The binder, a nanobody, covers a patch of a Nocardia 2'-5' RNA ligase where a helix lies alongside β-strands, near the C-terminal tail. Nothing here is measured: every structure is computed, and every effect is judged from the modelled interface.

Target sequence: MTSSGVFPPPLPHSTANPEAIAHSDWNAFTTVEDLRDHWSVKQWAPGHTGCYWYLTLDDPALRELTADYQHKLTHPALDPVPLDALHLTLTGIGSTTTVTDTQIDNLIPLAQDRLADLRPFDLTCGPLTGSRSAVRLSVSPWDPLLELHQLLVTATAESIPSFAPTAATRCNRFRPHLGIAYNNTDRPAAELIETVAALRNTDPVTVHVARVELVVLRREGHSYRWNTHAVVPIGRLCSALTPPAPPS

Starting design: QVQLVESGGGLVQAGGSLTLSCVASGRIASINAVGWFRQAPGKEREFVAAINFYRGSTNYADSVKGRFTISRDDAKNTVYLQMNSLKPEETAVYYCAASLFLRRLGSPSVYRYWGQGTQVTVSS

Backbone model:
């Protein structure tokens, strides 16, 4: 059926070069003929919640950039991502009905051990782009995100027997993305592509990434909300051995 | 891989005040929350207070709300429990504990690391 749309689209020639990544994202978006309703494509049973590995993004400059784009993109068919809910999905883990608290409790120390060997990194966010069901900002470089993704997938697979990596993960086609609005109506893509094309610029925002979160995700209407189950730092820093100092 | 050391316990008159300290060392970047618990002789360990390192939110047992305050000094890797208007029934060994999680912080079972405890004695 989707032979006209290779999805996920071809990967960029470089996973480090911001221009190559932006070009790849744009080419993928401009080949979309029909937008899909995001909320129908990924059907969730009422009351469903799921566990995910997320980057949660709360940088003030990113929130300002996103708010400006959401204002300029105002449209009944677009549901803006709340400014306090900006995120990048590293991987889904599973439904809370199949993944147990004990499995999650065992996963967290393993993830901490695996991420201890990485270093915190910066991401550049922009330019504006899209997908079949969303408006997005490109993110670059991909290299630390791909490494983080793979480490978390491996740790999750070891801890959670019901975990089933997506086809994109199994084929090394994970495509990092930062959504800023979701399309809520099946419609031709040309109008949105033209609008996004007119708004693309080269003034990106850089954010610092020093932790991941394991979250329990829910839908609230046409938005995603979550509770944070654990915060896992990126990097190994352990050196302070200070004697106790009682309060006076 | 995380060590917690309590201090500040001692003898105090009913109605008095004490401040307990919990100094963390080792692999402290992984700590998501710190809680205080207490155990009187012959009783189960009971929750007193917790502080969430992610957002700074605090939780208290109903029996201590308004009298006890939990706080954190990130520069010193120290969590404090300020205890005011102490009652004789609050005589106990007080323990600090660290969790790698942000859920169910009133339950001892979610705390992976525990200090050795500090005695608080409240006399009539």
């Amino acid at each position: 059926m989707t032979s006209s749309g290779v999805f996920p689209p071809p990967l960029p020639h470089s996973t480090a070069n911001p221009e190559a990544i932006a070009h790849s994202d744009w080419n993928a978006f401009t080949t979309v003929e029909d937008l899909r309703d995001h909320w129908s494509v990924k059907q969730w049973a009422p009351g469903h919640t799921g566990c995910y590995w997320y980057l949660t993004l709360d940088d003030p400059a990113l929130r300002e950039l996103t708010a400006d784009y959401q204002h300029k993109l105002t449209h009944p068919a677009l549901d803006p991502v709340p400014l306090d809910a900006l995120h990048l999905t590293l991987t889904g883990i599973g439904s809370t009905t199949t993944v147990t608290d004990t499995q999650i409790d065992n996963l967290i120390p393993l993830a901490q051990d695996r991420l201890a060997d990485l270093r915190p990194f910066d991401l550049t966010c922009g330019p504006l782009t899209g997908s079949r069901s969303a408006v997005r900002l490109s993110v670059s470089p991909w290299d630390p995100l791909l490494e983080l993704h793979q480490l978390l997938v491996t740790a999750t697979a070891e801890s959670i027997p019901s975990f089933a990596p997506t086809a994109a993960t199994r084929c090394n086609r994970f495509r990092p993305h930062l959504g800023i609005a979701y399309n809520n109506t099946d419609r031709p893509a040309a109008e949105l592509i033209e609008t996004v094309a007119a708004l693309r610029n080269t003034d990106p925002v850089t954010v610092h990434v020093a932790r991941v979160e394991l979250v329990v995700l829910r839908r609230e209407g046409h938005s995603y909300r979550w509770n944070t189950h654990a915060v896992v730092p990126i990097g190994r820093l352990c050196s302070a051995l200070t004697p106790p100092a009682p309060p006076s | 891989q995380v060590q917690l050391v309590e201090s500040g316990g001692g003898l105090v008159q009913a109605g008095g005040s004490l401040t307990l300290s919990c100094v963390a060392s080792g692999r402290i970047a992984s700590i998501n929350a710190v809680g205080w618990f207490r155990q009187a002789p012959g009783k189960e360990r009971e929750f007193v207070a917790a502080i969430n390192f992610y957002r700074g939110s605090t939780n208290y047992a109903d029996s201590v709300k308004g009298r006890f305050t939990i706080s954190r000094d990130d520069a010193k890797n120290t969590v404090y429990l300020q205890m005011n208007s102490l009652k004789p029934e609050e005589t106990a060994v007080y323990y600090c504990a660290a969790s790698l999680f942000l859920r169910r912080l009133g339950s001892p079972s979610v705390y992976r690391y525990w200090g050795q405890g500090t005695q608080v004695t409240v006399s009539s």

Numbering is sequential along each chain and follows no antibody scheme. Each design is compared with its parent, the best design up to that point.

## Design 1: G26L/L102F

Binder G26, in CDR1, makes no consistent contact with the target. L102, in CDR3, rests against target T228 and forms a main-chain hydrogen bond with target H229.

The pair is predicted to be strongly deleterious, and the model cannot place the binder reliably. A phenyl ring may crowd the strand and disturb the backbone pairing, or CDR1 may need the flexibility of glycine. The starting design remains the parent.

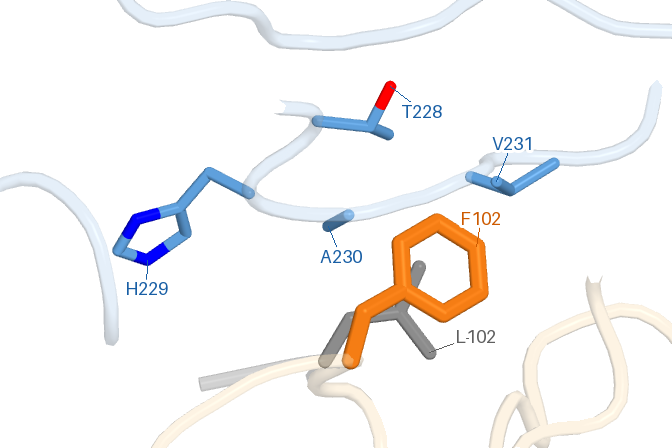
L102F, laid onto the parent's pose, is shown near target T228, H229 and V231, with the old side chain gray, the new one orange and target residues blue. Throughout, dashed lines are the polar contacts of just the one model drawn; a bond that most other predictions lack is treated as absent in the text.

## Design 2: F101H/L102V

Both substitutions fall in CDR3, where F101 lies against D105 and I108 of the target helix and L102 meets the target strand at T228 and H229.

By the model, this design is far less likely to bind, and its position on the target is uncertain. Histidine is more polar than phenylalanine and may suit I108 poorly, while the shorter, β-branched valine may cover T228 less well. Either could be responsible, and neither is kept.

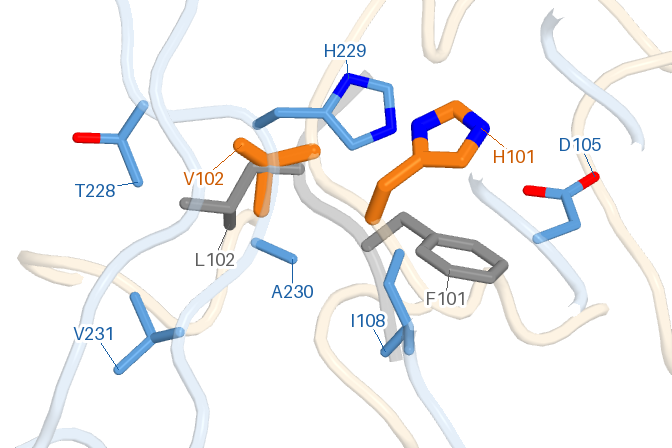
F101H/L102V is shown with target D105, I108, T228 and H229.

## Design 3: Y54P/R112Y

Binder Y54, in CDR2, lies across target R211, E213 and V231 and hydrogen-bonds to E213. Binder R112, in CDR3, only grazes target P109.

The change is expected to hurt badly, and no dependable complex emerges. Y54P is the likelier cause, since proline removes both the aromatic surface and the hydroxyl while constraining the loop, although R112Y may contribute. The parent is unchanged.

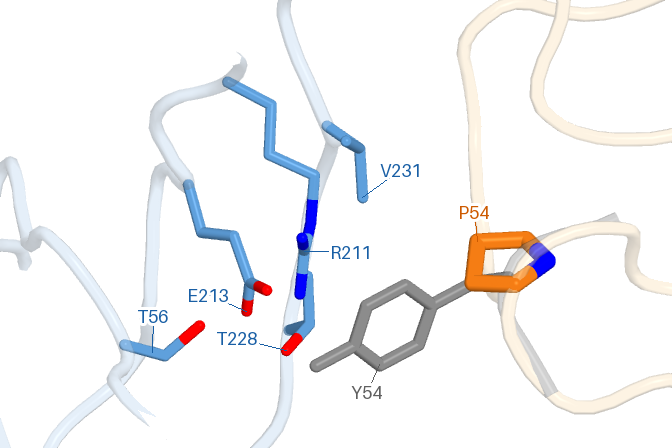
Y54P is laid onto the parent's pose beside target R211, E213 and V231.

## Design 4: S30G/F53Y

In CDR1, S30 lightly brushes target Q112 and P233. F53, in CDR2, has no lasting contact with the target.

The model makes this design far more likely to bind, and it becomes the parent. The binder shifts, and the G30 backbone forms a hydrogen bond with target Q112, while Y53 still makes no regular contact. In CDR3, R104 now lies against target D101 and forms a salt bridge with it, as R103 stops packing there. Binder R27 also comes near the like-charged target R236.

Removing the serine side chain plausibly lets CDR1 approach the helix more closely, but the gain belongs to the pair, and both substitutions are carried forward.

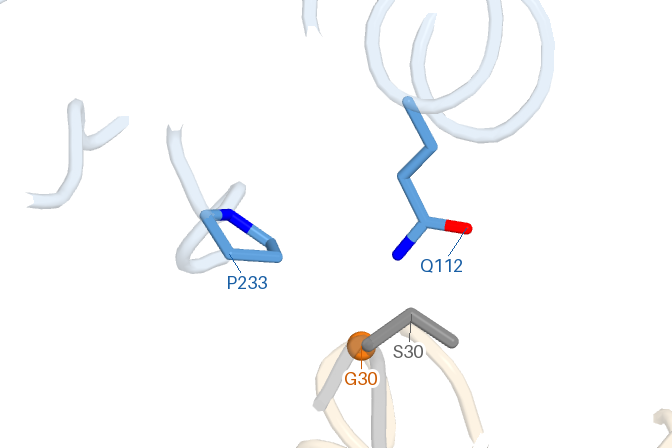
S30G is shown with target Q112 and P233.

## Design 5: R55L/L100E

Binder R55, in CDR2, does not engage the target consistently. L100, in CDR3, sits against P109 and Q112 of the target helix.

A strongly deleterious effect is predicted, with no well-defined binding position. Glutamate would put a charge against the nonpolar proline ring, on a helix that already carries acidic residues. That makes L100E the more plausible cause, though R55L is not cleared. Both are dropped.

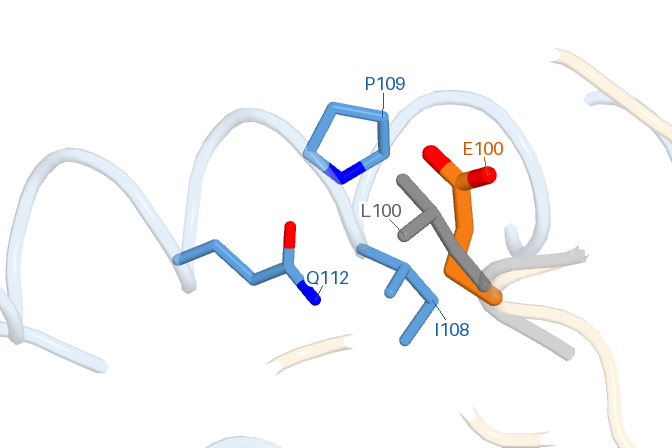
L100E, overlaid on the parent's pose, is shown with target I108, P109 and Q112.

## Design 6: R55N/R103N

Asparagine replaces two binder arginines: R55, which has no regular partner, and R103 in CDR3, which lies along target H229.

This design is less likely to bind, by the model, and the parent stays. N103 hydrogen-bonds to H229, and N55 makes no consistent contact. The short amide probably cannot replace arginine's long side chain or its positive charge near target D101, although the loss of charge at position 55 could also matter.

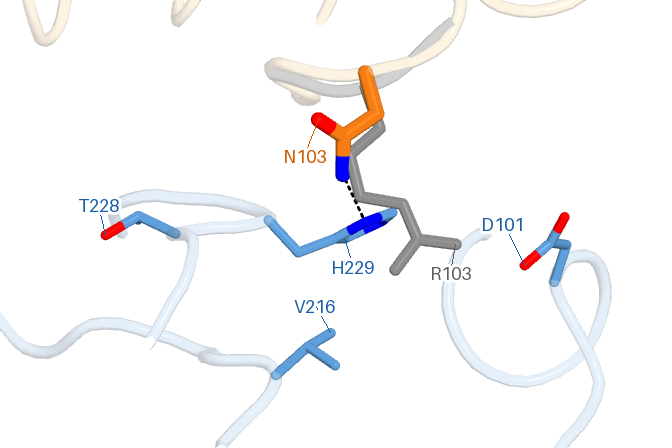
R103N is shown with target D101, T228 and H229.

## Design 7: R27S/R103F

In CDR1, R27 forms a salt bridge with target D113 but also sits near the positive target R236. Binder R103 rests on target H229.

The pair is expected to hurt severely, and the model settles on no trustworthy placement. Serine would relieve the repulsion at the cost of the salt bridge, and phenylalanine offers bulk without charge or side-chain hydrogen bonds. Losing two positive charges near acidic target residues may explain the result. Neither substitution is retained.

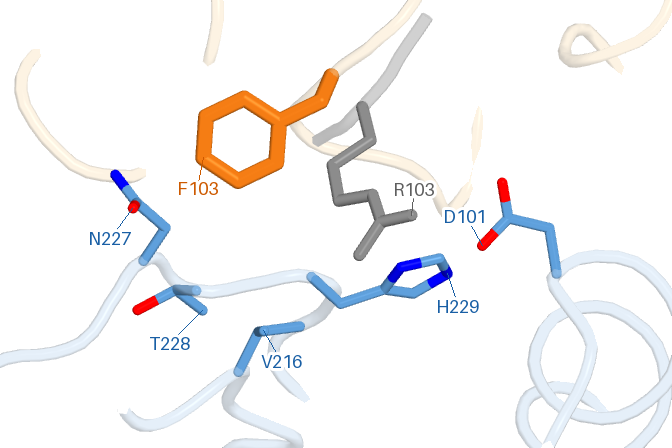
R103F is superimposed on the parent's pose near target D101, T228 and H229.

## Design 8: L100S/R103N

These substitutions alter CDR3 on both sides of the site, with L100 touching target P109 and Q112, and R103 touching target H229.

The prediction is strongly deleterious, and the binder's placement becomes unreliable. R103N comes with a smaller penalty in design 6, which points toward L100S, although the accompanying substitutions differ. Serine, like glutamate, would take away leucine's nonpolar contact with P109. The parent is kept.

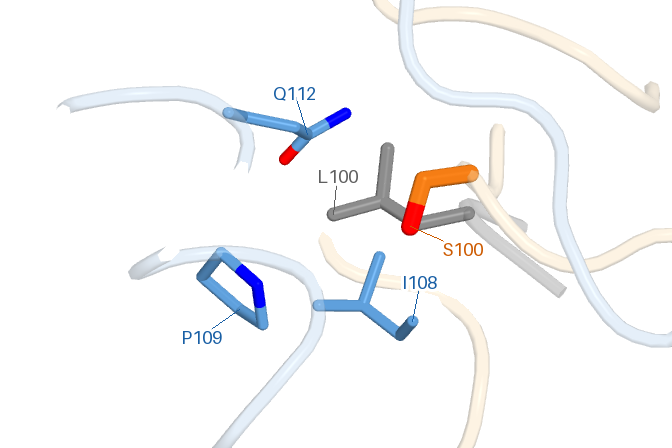
L100S is shown with target I108, P109 and Q112.

## Design 9: F101L

This single substitution replaces the CDR3 ring that lies against target D105 and I108.

It is predicted to be neutral, so the parent keeps F101. L101 touches the same target residues, which suggests that an aliphatic side chain serves here about as well as an aromatic one.

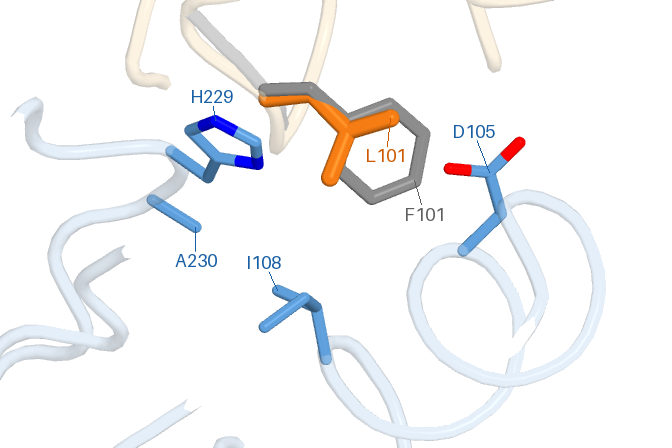
F101L is shown with target D105, I108, H229 and A230.

## Design 10: R55K/R112N

Binder R55 has no persistent target contact, while binder R112 lies against target P109 in the current parent.

The pair is expected to help, and this design becomes the parent. K55 just reaches target A245, and N112 no longer holds a contact. The binder shifts again: R103 packs against target D101 and forms a salt bridge with D105, while R104 loses its salt bridges to both aspartates.

The new residues hardly touch the target, so their own contacts do not explain the gain. It may come from the repositioning, and neither substitution can be credited alone.

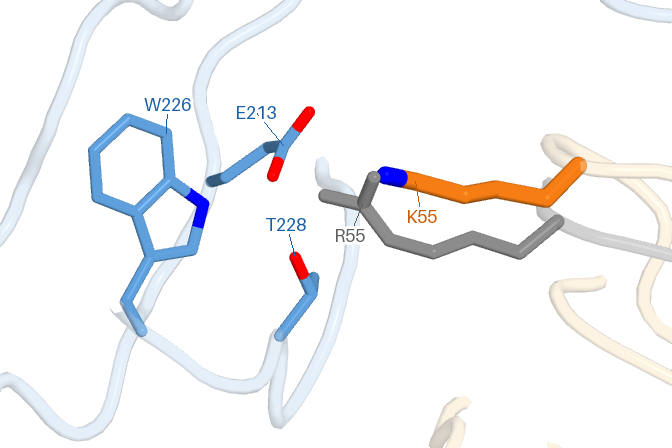
R55K is shown with target E213, W226 and T228.

## Design 11: I51Y

Binder I51, at the start of CDR2, makes no sustained contact with the target.

By the model, the variant is far less likely to bind, and it is discarded. Y51 makes no sustained contact either, so the interface offers no direct explanation. This position usually faces the nanobody core, where a larger ring could distort the support for the loops.

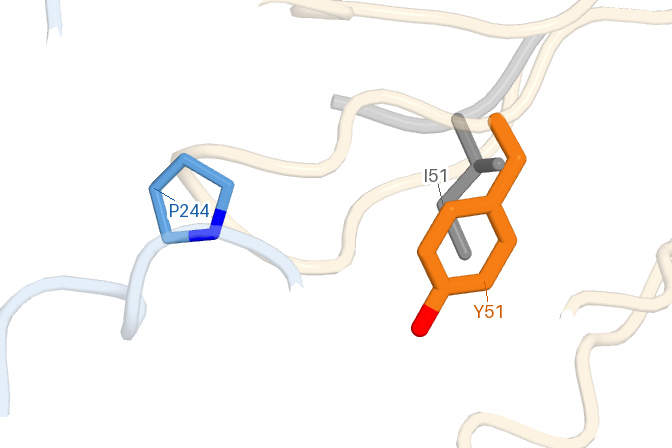
I51Y is shown with target P244.

## Design 12: Y53F/Y54V

In CDR2, Y53 now skims L241 and T242 of the target tail, and Y54 lies against target R211 and V231.

The substitutions are predicted to be deleterious and are not adopted. The binder moves, F53 has no regular contact, and V54 retains V231 but not R211. Valine probably covers too little of the strand surface, consistent with the result for proline at this position. Removing the Y53 hydroxyl may add to the loss.

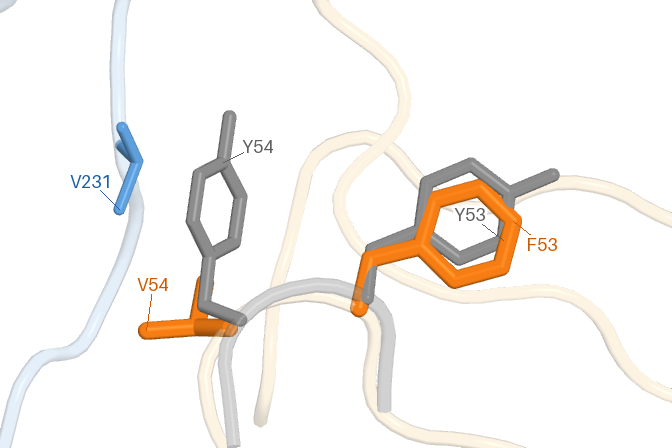
Y53F/Y54V is shown near target V231, with the parent binder laid onto the new pose.

## Design 13: A29T/F101Y

Binder A29, in CDR1, is in slight contact with target P233 and R236. Binder F101 rests against target D105 and I108.

The model expects this pair to hurt greatly and finds no convincing placement. Tyrosine's hydroxyl may be hard to accommodate between helix and strand, echoing the design with polar H101. Threonine could equally crowd CDR1 against the target. The parent stands.

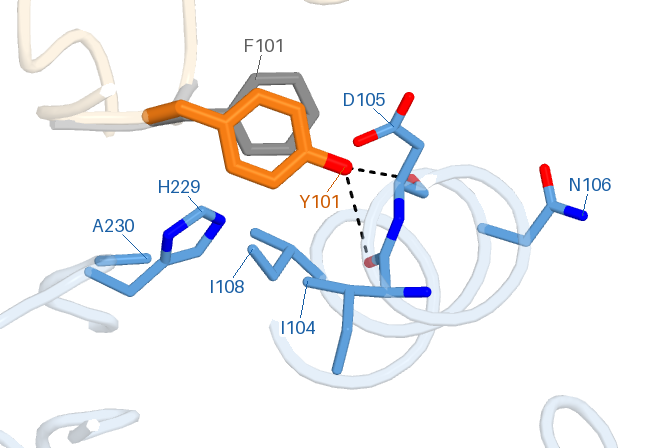
F101Y is shown with target D105, I108, H229 and A230.

## Design 14: F101M

Methionine alone replaces binder F101, the residue against target D105 and I108.

The substitution is predicted to be beneficial and is kept. M101 stays against D105 but no longer packs against I108. Binder Y54 gains contact with target T228, and R104 regains its packing and salt bridge with target D101, while R103 gives up its packing there and its salt bridge with D105.

Since leucine is neutral, removing the ring is probably not enough. The flexible, unbranched methionine may let neighbouring residues settle more favorably.

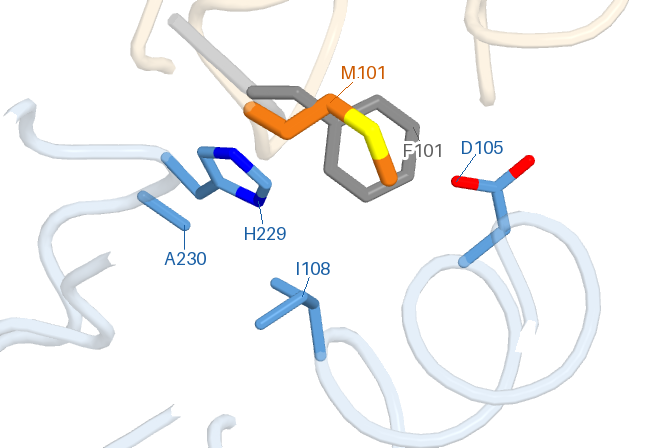
F101M is shown with target D105, I108, H229 and A230.

## The resulting design

Design 14 is the best overall, carrying S30G/F53Y/R55K/F101M/R112N. By the model it is far more likely to bind than the starting design, and its interface is predicted with confidence.

Final sequence: QVQLVESGGGLVQAGGSLTLSCVASGRIAGINAVGWFRQAPGKEREFVAAINYYKGSTNYADSVKGRFTISRDDAKNTVYLQMNSLKPEETAVYYCAASLMLRRLGSPSVYNYWGQGTQVTVSS

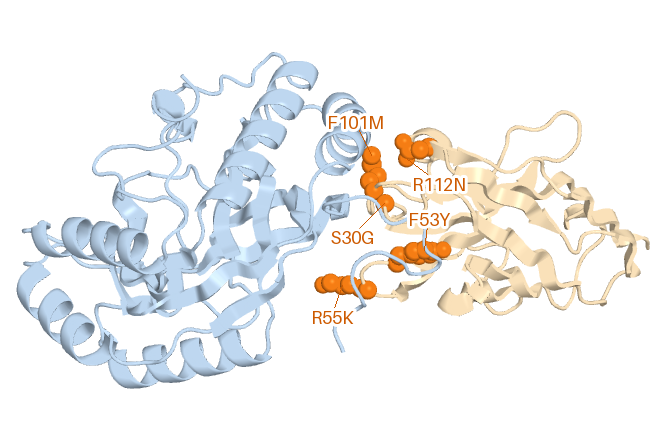
The whole final complex is shown with the target pale blue, the binder pale orange and the side chains that differ from the start as orange spheres.

## What the predictions favor

CDR3 carries the centre of the interface. Against the target helix, the predictions favor nonpolar side chains: L100 on P109 and Q112, and M101 on D105, with leucine or phenylalanine as lesser options at binder position 101. Binder L102 covers target T228 and pairs with the H229 backbone. The acidic target D101 and D105 suit long, positive side chains, supplied by R103 and R104, whose salt bridges vary between designs.

On the target strands, the model favors a large hydrogen-bonding aromatic, Y54, across E213, T228 and V231, while binder N32 bonds to the V231 backbone. A small residue, G30, brings the CDR1 backbone to target Q112. Binder I28, A29, Y53, R72 and N77 meet the target tail at L237, A240 and T242, though none is tested alone.

The clearest change to avoid is tyrosine at binder position 51. From paired substitutions, and so less certainly, the predictions also disfavor polar residues at binder position 100, polar rings at 101, phenylalanine or valine at 102, loss of charge at 103, and proline or valine at 54.